Q: The target is a DUF4262 domain-containing protein from Brevundimonas sp., and the binder is an antibody Fv.

Target: MQQAETAYEQKILDGVVEHGWWCTSVHDPRGDAPAFAYSIGFTHTLGQPEFIIFGLPGQLMHGVLWNVFRALKAGKRPEDGQRWSGLLDDYDCEIRRVHPSNVTPEYLNSAIWFHGAPEGQAQPLAVYQIVWPSLDNQFPWDDACPQSVRDAQPPLYLAAAH

Starting design: VH: QVQLVQSGAELKKPGASVKLSCKASGYNFLREAISWVKQATGQGLEWIGEIVFYFGQKYYNEKFKGRATLTADKSTSTAYMELRSLRSEDSAVYFCARETEDAYGFIWGTGTTVTVSS VL: DIQMTQSPSSLSASVGDRVTITCKASDHVFDYLAWYQQKPGQAPRLLISGASNLYTGVPSRFSGSGTGKDYTLTISSLQPEDFATYYCQQNYGYPITFGGGTKVEIK

The predicted pose of the binder on its target:
């Protein structure tokens, strides 16, 4: 495991030791971008990718990431485009592989630090985005999806715009 | 910024029910989750439960499960908490609350006083 | 359930004193900790979110610190308007729980 240089980094390490992972929540103080949360330590504890989710209340996003942790611990394995039940009541989510161009400090700063090797000392950090649907089960790529649901979920599974 | 406006004081007899309202106004109904908290006179704070407006998901403190019912009306941005089979120990101020933007704290409504007496 | 143990339950202090209130969680709450001020007849007021983040409009004499299970609210120079009850709260796990409160009385 990485060595901490800050108090926050030490909190992450302690969380991974005690609970198997840490949840980082991020918000835009200007309100221009949706809030998000991501996991740190699934790679260390389970040998599995990290997960990121956007645009829901913070406690709900934290709970969804806990449900992912439990599913992975029970043997579930992610593949791009899978529909997962059990993350939200009454709705499936689709998990999508985050494009490498979006594995950046803007979205995943503490997970990148925890992984420890941006220059390739370790394997590249694998990340999945948890994508939730509209109330009518329309995902952001569906024609009928409300714009508000699309705007809440930046599509990190697509290459970053230059 | 969401503001939380709560319904007025209630006087009830033991065995009755009460339904309290909490109207959320402001930004982004999609992201709202409303918690309910009890504070009896001279006592601390006790979480009752939470409802997520968008998906309608509900979480309850086990102490209140079976007596408390959380609902929401998305069209009016109003959360409700119904407490059944009232007893004198249910006399309290009941607050609704929402998460801060960073999701680490609560912003509180104005509170509703419920008095249960025979 | 994560229990929050707050101490002291009350204290008396003079204007200008440094006041420290502690909150111990029965399990790690990892930055999901807030501090509130409550005056009689009022709703709680958020002072600190995320263990150490001063909320907008809160005077800089308030600060939060701690990690894991052990958290502290500090008032660096107590003012007359700081007479109130203070609560800690975790929202790391359900059920959400609060400390028992600390009543700060001005001498």
């Amino acid at each position: 495991m990485q060595q901490a240089e800050t108090a926050y980094e030490q909190k992450i390490l302690d969380g991974v030791v005690e609970h198997g992972w840490w949840c980082t929540s991020v918000h835009d103080p200007r309100g221009d971008a949706p809030a998000f949360a991501y996991s740190i330590g699934f790679t260390h504890t389970l040998g599995q990718p990290e997960f990121i989710i956007f645009g829901l209340p913070g406690q709900l996003m934290h709970g969804v990431l806990w449900n992912v942790f439990r599913a992975l611990k029970a043997g579930k394995r992610p593949e791009d485009g899978q529909r997962w039940s059990g993350l939200l009541d009454d709705y499936d989510c689709e998990i999508r592989r985050v494009h490498p161009s979006n594995v950046t400090p803007e979205y995943l700063n503490s997970a990148i630090w925890f992984h420890g090797a941006p220059e390739g000392q370790a394997q590249p950090l694998a990340v999945y985005q948890i994508v939730w649907p509209s109330l009518d089960n329309q995902f952001p790529w569906d024609d009928a999806c409300p714009q508000s649901v699309r705007d809440a979920q930046p599509p990190l599974y697509l290459a970053a715009a230059h | 910024q969401v503001q939380l406006v709560q319904s007025g004081a209630e006087l009830k007899k033991p065995g009755a029910s009460v339904k309290l309202s909490c109207k959320a106004s402001g930004y982004n109904f999609l992201r709202e989750a409303i918690s309910w908290v009890k504070q009896a006179t001279g006592q601390g704070l006790e979480w009752i439960g939470e409802i997520v407006f968008y998906f309608g998901q509900k979480y309850y403190n086990e102490k209140f499960k079976g007596r408390a019912t959380l609902t929401a009306d998305k069209s009016t941005s109003t959360a409700y908490m119904e407490l059944r089979s009232l007893r004198s120990e249910d006399s309290a101020v009941y607050f609704c609350a929402r998460e801060t933007e960073d999701a680490y704290g609560f912003i509180w409504g104005t509170g509703t006083t419920v008095t249960v007496s025979s | 359930d994560i229990q929050m143990t707050q101490s002291p339950s009350s204290l008396s202090a003079s204007v200008g004193d440094r006041v420290t209130i502690t909150c111990k969680a029965s399990d790690h709450v990892f930055d999901y900790l807030a501090w509130y001020q409550q005056k009689p007849g009022q709703a709680p007021r958020l002072l600190i979110s995320g263990a150490s983040n001063l909320y907008t409009g809160v005077p800089s004499r308030f600060s939060g610190s701690g990690t894991g299970k052990d958290y502290t609210l500090t008032i660096s120079s107590l003012q007359p308007e700081d007479f109130a009850t203070y609560y800690c709260q975790q929202n790391y796990g359900y059920p959400i729980t609060f400390g028992g409160g600390t009543k700060v009385e001005i001498k």

How does the antibody sit?

A: The structures and binding outcomes here all come from computation, not measurement. With each chain numbered sequentially, the heavy-chain loops cover the target's Leu56 to Leu60 and reach its Leu88, Tyr91, Trp132 and Leu135. The light-chain loops meet target Lys11, His19, Trp22, Gln59, His62 and Trp66.

Q: The opening round swaps heavy-chain Arg31 to Ile and light-chain Tyr94 to Ser. The arginine grazes target Pro34, Ala35, Gly55 and Pro57, and the tyrosine rests on target Gln59. Good or bad for binding?

A: Neither, as predicted, so the starting design stays. The variant's placement is too uncertain to read contacts from, which leaves the result unexplained.

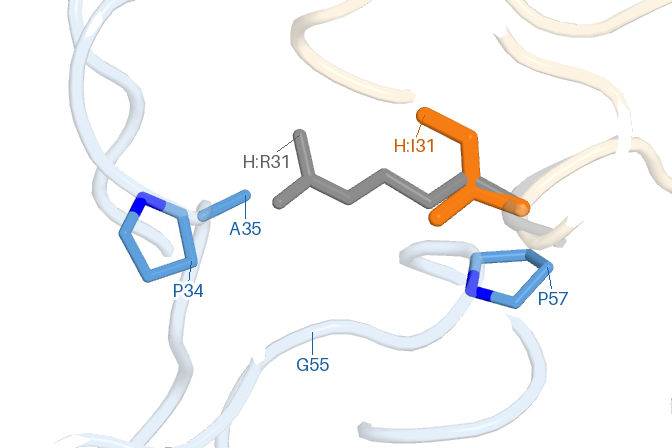
Heavy-chain Arg31 to Ile near target Pro34, Ala35, Gly55 and Pro57, with the old side chain gray, the new one orange and the target blue. Throughout, dashed lines are the polar contacts of just the one model drawn; only those that persist from model to model count as bonds in the text.

Q: Do heavy-chain Ala33 to Leu and Ala103 to Gly weaken binding? The alanines lie against target Pro57 and Gly58, respectively.

A: No, they are predicted to strengthen it greatly, and both carry forward. Leu33 spans target Pro57 and Gln59, Gly103 makes no lasting contact, and heavy-chain Arg31 gains a hydrogen bond to the target's Leu56 backbone. Leucine may fill space that alanine leaves empty, though the swaps share the credit.

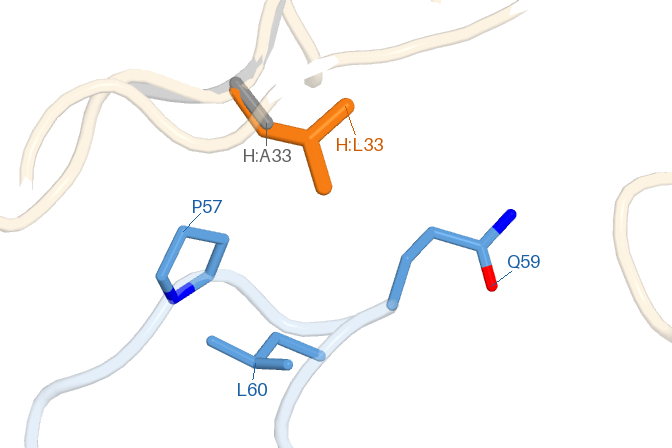
Heavy-chain Ala33 to Leu beside target Pro57, Gln59 and Leu60.

Q: What do heavy-chain Arg31 to Glu and Glu101 to Asp do to affinity? Arg31 has that new bond, while Glu101 only brushes target His27.

A: They reduce predicted affinity sharply and are dropped. Glu31 merely skims target Gly55 and Pro57, and Asp101 has no stable contact. Glutamate cannot donate a hydrogen bond as arginine does, which may account for the loss.

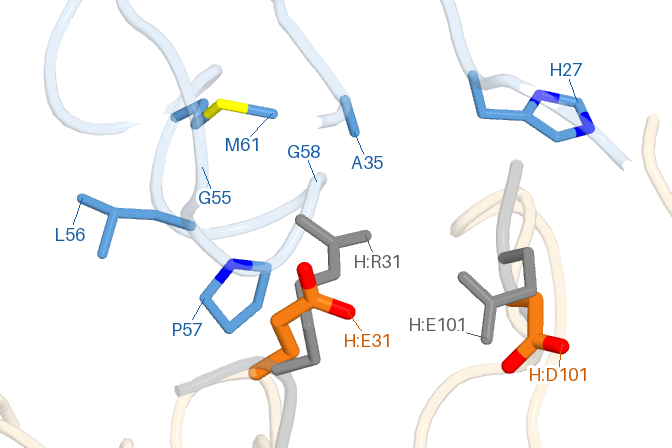
Heavy-chain Arg31 to Glu and Glu101 to Asp, with target His27, Gly55, Leu56 and Pro57.

Q: Would you expect heavy-chain Leu33 to Ala and light-chain Tyr94 to Phe to destabilise the complex? Leu33 covers target Pro57 and Gln59, which Tyr94 now just grazes.

A: Yes, it is likely destabilised, so neither is kept. Phe94 leans on target Gln59, but Ala33 reaches only Pro57, and heavy-chain Arg31 loses its backbone bond. The smaller side chain at heavy-chain 33 seems the likelier cause.

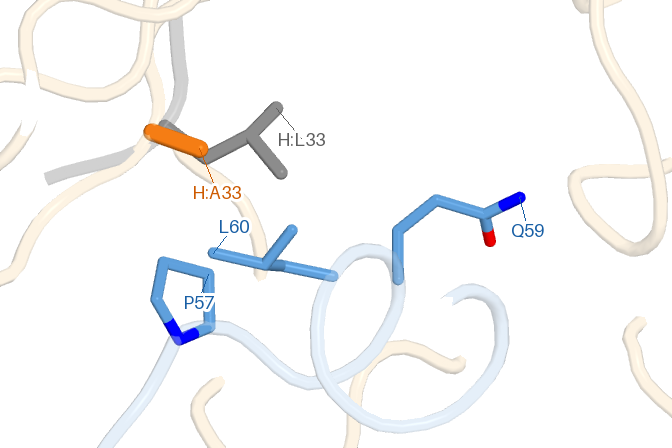
Heavy-chain Leu33 to Ala near target Pro57, Gln59 and Leu60.

Q: Heavy-chain Phe29 has no steady contact with the target. Is Phe29 to Leu good or bad?

A: Very good, by prediction, and it joins the best design so far. Leu29 also stays off the target, yet light-chain His28 and Asn91 gain hydrogen bonds to target Glu18 and Gln59. Local contacts don't explain this; perhaps the loop settles differently and adjusts how the antibody sits.

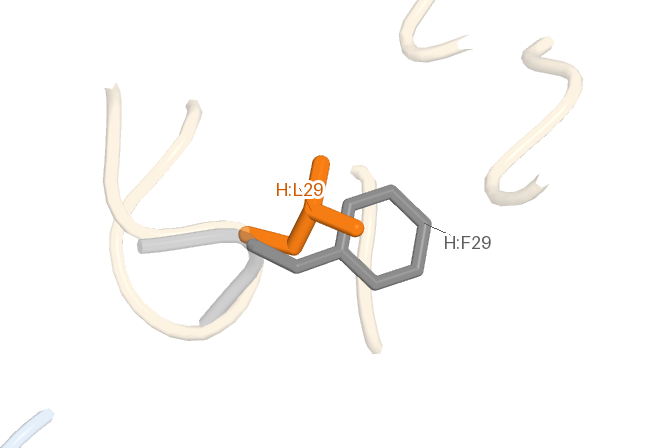
Heavy-chain Phe29 to Leu, with no target residue near enough to draw.

Q: Heavy-chain Glu32 brushes target Pro57, and light-chain Phe30 lies across target Asp14, Gly15, His19 and Trp22. Do Glu32 to Leu and Phe30 to Ser weaken binding?

A: No, modelled binding strengthens, and both are kept. Leu32 still only brushes target Pro57, and Ser30 retains just Trp22. Heavy-chain Tyr54, Glu101 and Tyr104 gain contact with target Ser134, His27 and Ser25, respectively. Shedding bulk or charge may let the heavy-chain loops settle closer.

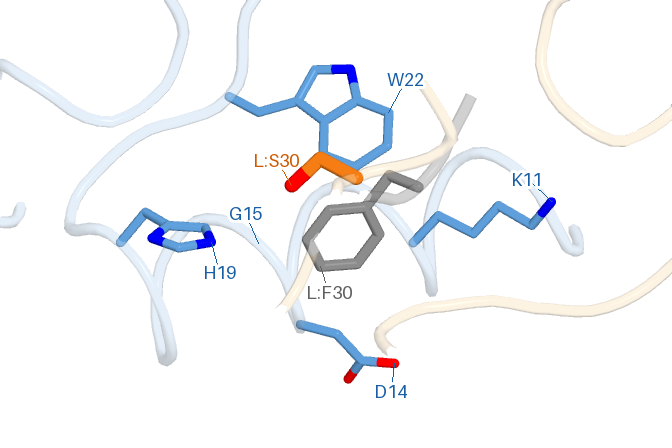
Light-chain Phe30 to Ser near target Asp14, Gly15, His19 and Trp22.

Q: Light-chain Ser30 touches target Trp22, and light-chain Tyr32 touches target His62. What do Ser30 to Lys and Tyr32 to Arg do to affinity?

A: They lower it in the predictions and are discarded. Lys30 hydrogen-bonds to the target's Trp21 backbone and Arg32 to its Ser25, but light-chain His28 and Asn91 lose bonds to target His19 and Gln59. The long, positive side chains may make their contacts at their neighbours' expense.

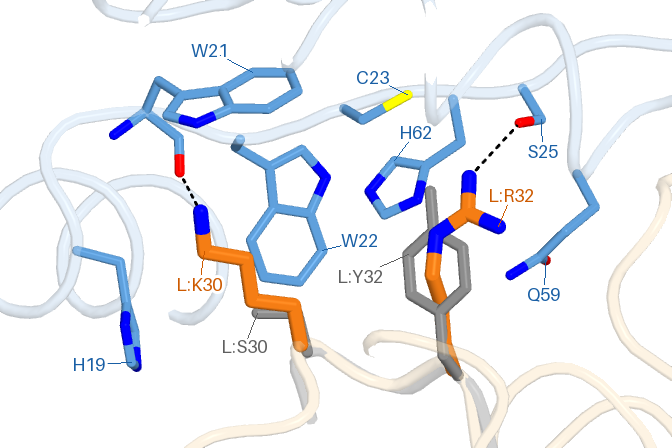
Light-chain Ser30 to Lys and Tyr32 to Arg, with target Trp21, Trp22, Ser25 and His62.

Q: Light-chain Asn91 hydrogen-bonds to target Gln59. Would Asn91 to Gln destabilise the complex?

A: No, stability likely stays the same, and Asn91 remains. Gln91 keeps the bond and adds another through its backbone, while heavy-chain Glu101 leaves target His27. Either amide seems to suit this polar spot.

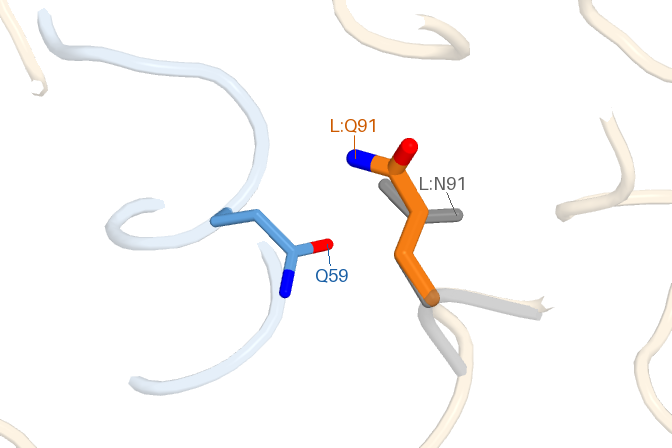
Light-chain Asn91 to Gln beside target Gln59.

Q: Heavy-chain Leu33 sits on target Pro57 and Gln59. Heavy-chain Tyr54 lies against target Ser134 and Leu135, hydrogen-bonding to the latter's backbone. Leu33 to Phe with Tyr54 to Asn: good or bad?

A: Very bad for predicted binding, so both are dropped. No reliable pose emerges. Phenylalanine might crowd the site, or asparagine might be too short to replace the ring.

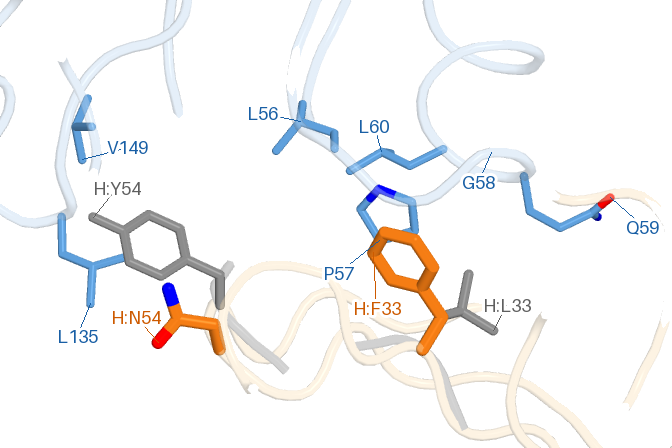
Heavy-chain Tyr54 to Asn and Leu33 to Phe, overlaid on the earlier design's pose, near target Pro57, Gln59 and Leu135.

Q: Do heavy-chain Leu32 to Phe and Tyr54 to Ala weaken binding? Leu32 skims target Pro57, and Tyr54 holds the target's Leu135 loop.

A: Yes, severely in the model, and neither stays. Phe32 still skims that proline, Ala54 loses its hold, and the antibody shifts, with heavy-chain Leu30 leaving target Trp132 and Ser148. Both rounds that remove Tyr54 fare badly, suggesting an anchor, though neither changes it alone.

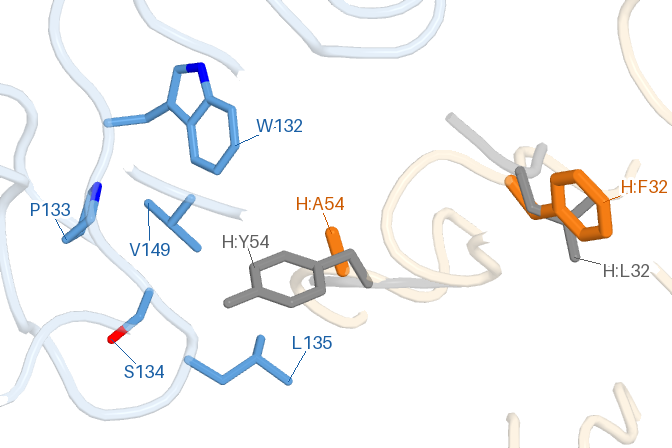
Heavy-chain Tyr54 to Ala and Leu32 to Phe, with target Trp132, Ser134 and Leu135.

Q: Light-chain Ser30 rests on target Trp22. What does Ser30 to Asp do to affinity?

A: It leaves computed affinity about level, so serine stays. Asp30 makes the same contact, suggesting that a short side chain fits here even with a negative charge.

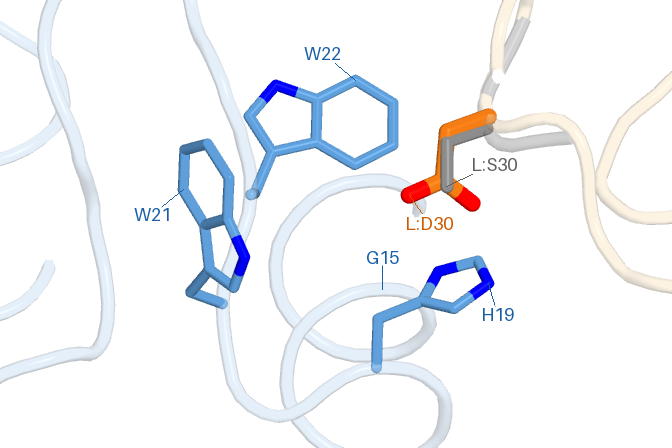
Light-chain Ser30 to Asp near target His19 and Trp22.

Q: Heavy-chain Glu101 lies on target His27, and light-chain Tyr94 grazes target Gln59. Would Glu101 to Asp and Tyr94 to Pro destabilise the complex?

A: No, stability is likely unchanged, and the best design so far stands. Each replacement keeps its predecessor's contact. Since Asp101 is tolerated here, heavy-chain Arg31 to Glu looks more responsible for the earlier drop.

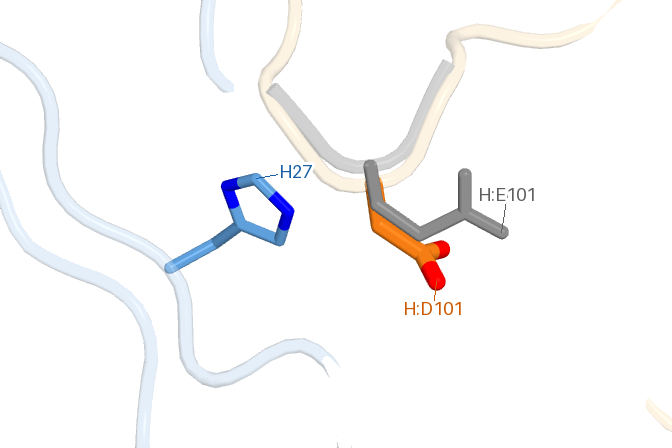
Heavy-chain Glu101 to Asp beside target His27.

Q: Light-chain His28 hydrogen-bonds to target Glu18 and His19, and light-chain Tyr92 nestles against target His19, His62 and Trp66. Are His28 to Lys and Tyr92 to Ser good or bad?

A: Very bad, as modelled, and both are discarded. Lys28 touches target Glu18 without those bonds, and Ser92 scarcely reaches His62. Flat rings probably cover these histidine-bearing helices better than a flexible chain or a small hydroxyl group.

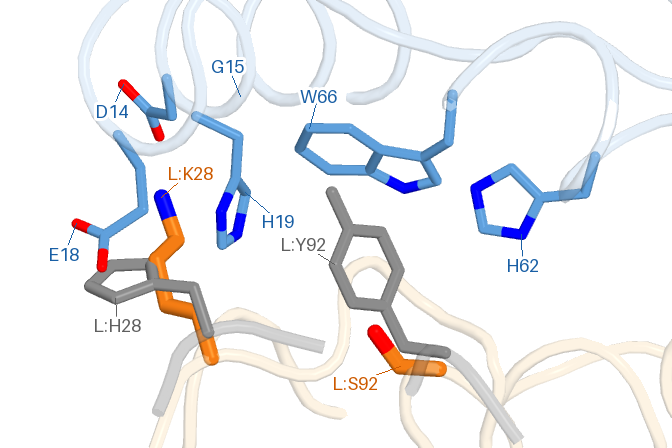
Light-chain His28 to Lys and Tyr92 to Ser, with target Glu18, His19, His62 and Trp66.

Q: Light-chain Tyr94 is only just in reach of target Gln59. Does Tyr94 to Phe alone weaken binding?

A: No, predicted binding looks unaffected, and tyrosine stays. Phe94 is just as peripheral, so the hydroxyl seems dispensable. That points again to heavy-chain Leu33 to Ala as the costly swap when the two were paired.

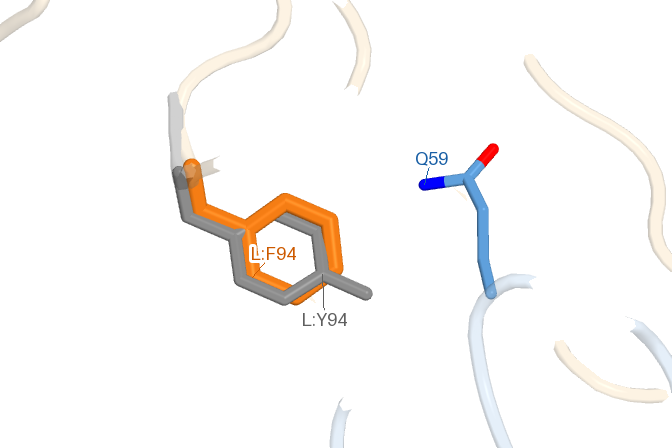
Light-chain Tyr94 to Phe near target Gln59.

Q: What do heavy-chain Tyr104 to Asn and light-chain His28 to Tyr do to affinity? Tyr104 touches target Ser25, and His28 holds target Glu18 and His19.

A: They leave predicted affinity much as it is and are not adopted. Asn104 loses contact, while Tyr28 spreads over target Asp14, Gly15, Glu18 and His19 and hydrogen-bonds to the Lys11 backbone. The effects may cancel, or both may be small.

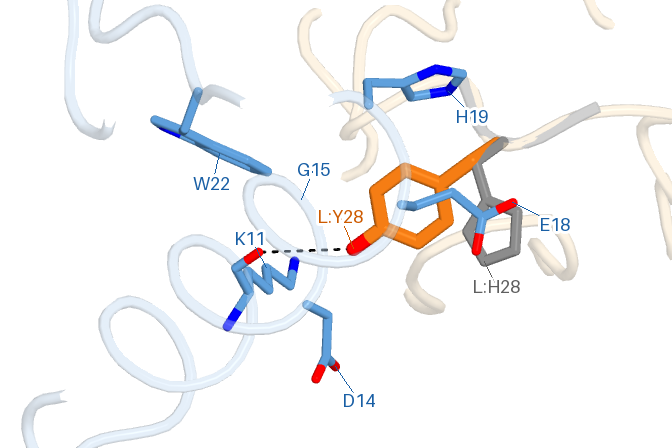
Light-chain His28 to Tyr along target Lys11, Asp14, Gly15, Glu18 and His19.

Q: Heavy-chain Gly103 brushes target Gly58 and Gln59, and light-chain Tyr32 meets target His62. Would Gly103 to Ala and Tyr32 to Arg destabilise the complex?

A: No, stability likely holds, and neither is carried forward. Ala103 rests on target Gly58, and Arg32 keeps His62 while bonding to Ser25. Both seem tolerated, hinting that light-chain Lys30 caused the earlier loss with Arg32.

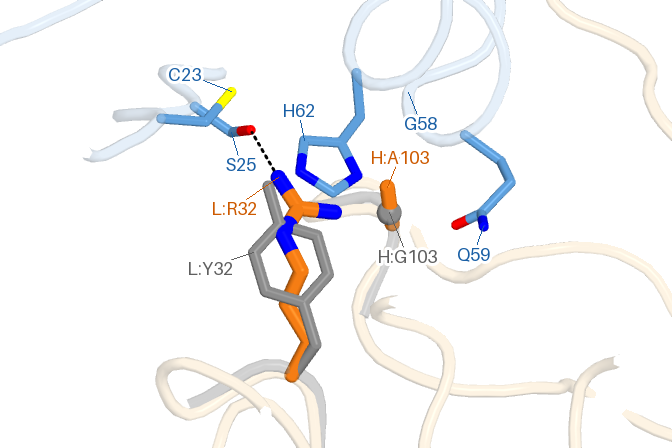
Light-chain Tyr32 to Arg and heavy-chain Gly103 to Ala, with target Ser25, Gly58, Gln59 and His62.

Q: Which design comes out best overall?

A: The one from round six, with heavy-chain Phe29 to Leu, Glu32 to Leu, Ala33 to Leu and Ala103 to Gly, plus light-chain Phe30 to Ser. It is predicted to bind far better than the start, with a confidently modelled interface.

Final design: VH: QVQLVQSGAELKKPGASVKLSCKASGYNLLRLLISWVKQATGQGLEWIGEIVFYFGQKYYNEKFKGRATLTADKSTSTAYMELRSLRSEDSAVYFCARETEDGYGFIWGTGTTVTVSS VL: DIQMTQSPSSLSASVGDRVTITCKASDHVSDYLAWYQQKPGQAPRLLISGASNLYTGVPSRFSGSGTGKDYTLTISSLQPEDFATYYCQQNYGYPITFGGGTKVEIK

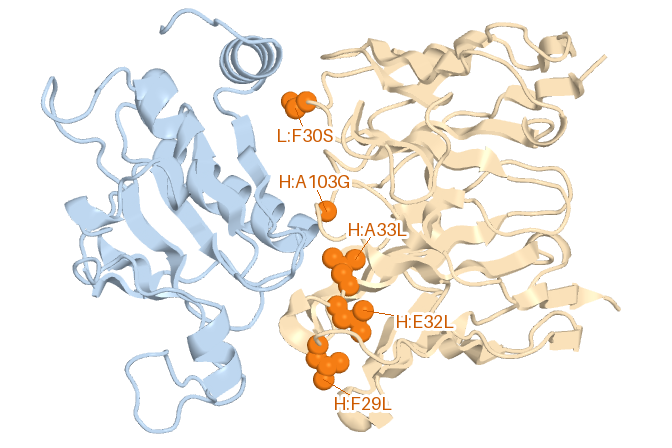
The whole final complex, with the target pale blue, the binder pale orange and the side chains that differ from the start as orange spheres.

Q: What does this target want from a binder?

A: The predictions favor leucine at heavy-chain 33 over target Pro57 and Gln59, with heavy-chain Arg31 and Glu99 hydrogen-bonding to the nearby target backbone. Heavy-chain Tyr54 and Phe55 supply rings for the patch around target Leu135 and Trp132, although Phe55, like Glu99, is never varied. Leucine is favored at heavy-chain 29, away from the interface.

On the light-chain side, they favor rings at 28 and 92 against target His19, His62 and Trp66, a short polar residue at 30 beside target Trp22, and an amide at 91 for target Gln59. Light-chain 94 looks permissive.

Judging from paired swaps, the predictions argue against shrinking heavy-chain Leu33 or Tyr54, putting an acid at heavy-chain 31, placing lysine at light-chain 30, or removing the rings at light-chain 28 and 92 together. Extra hydrogen bonds alone do not assure better predicted binding.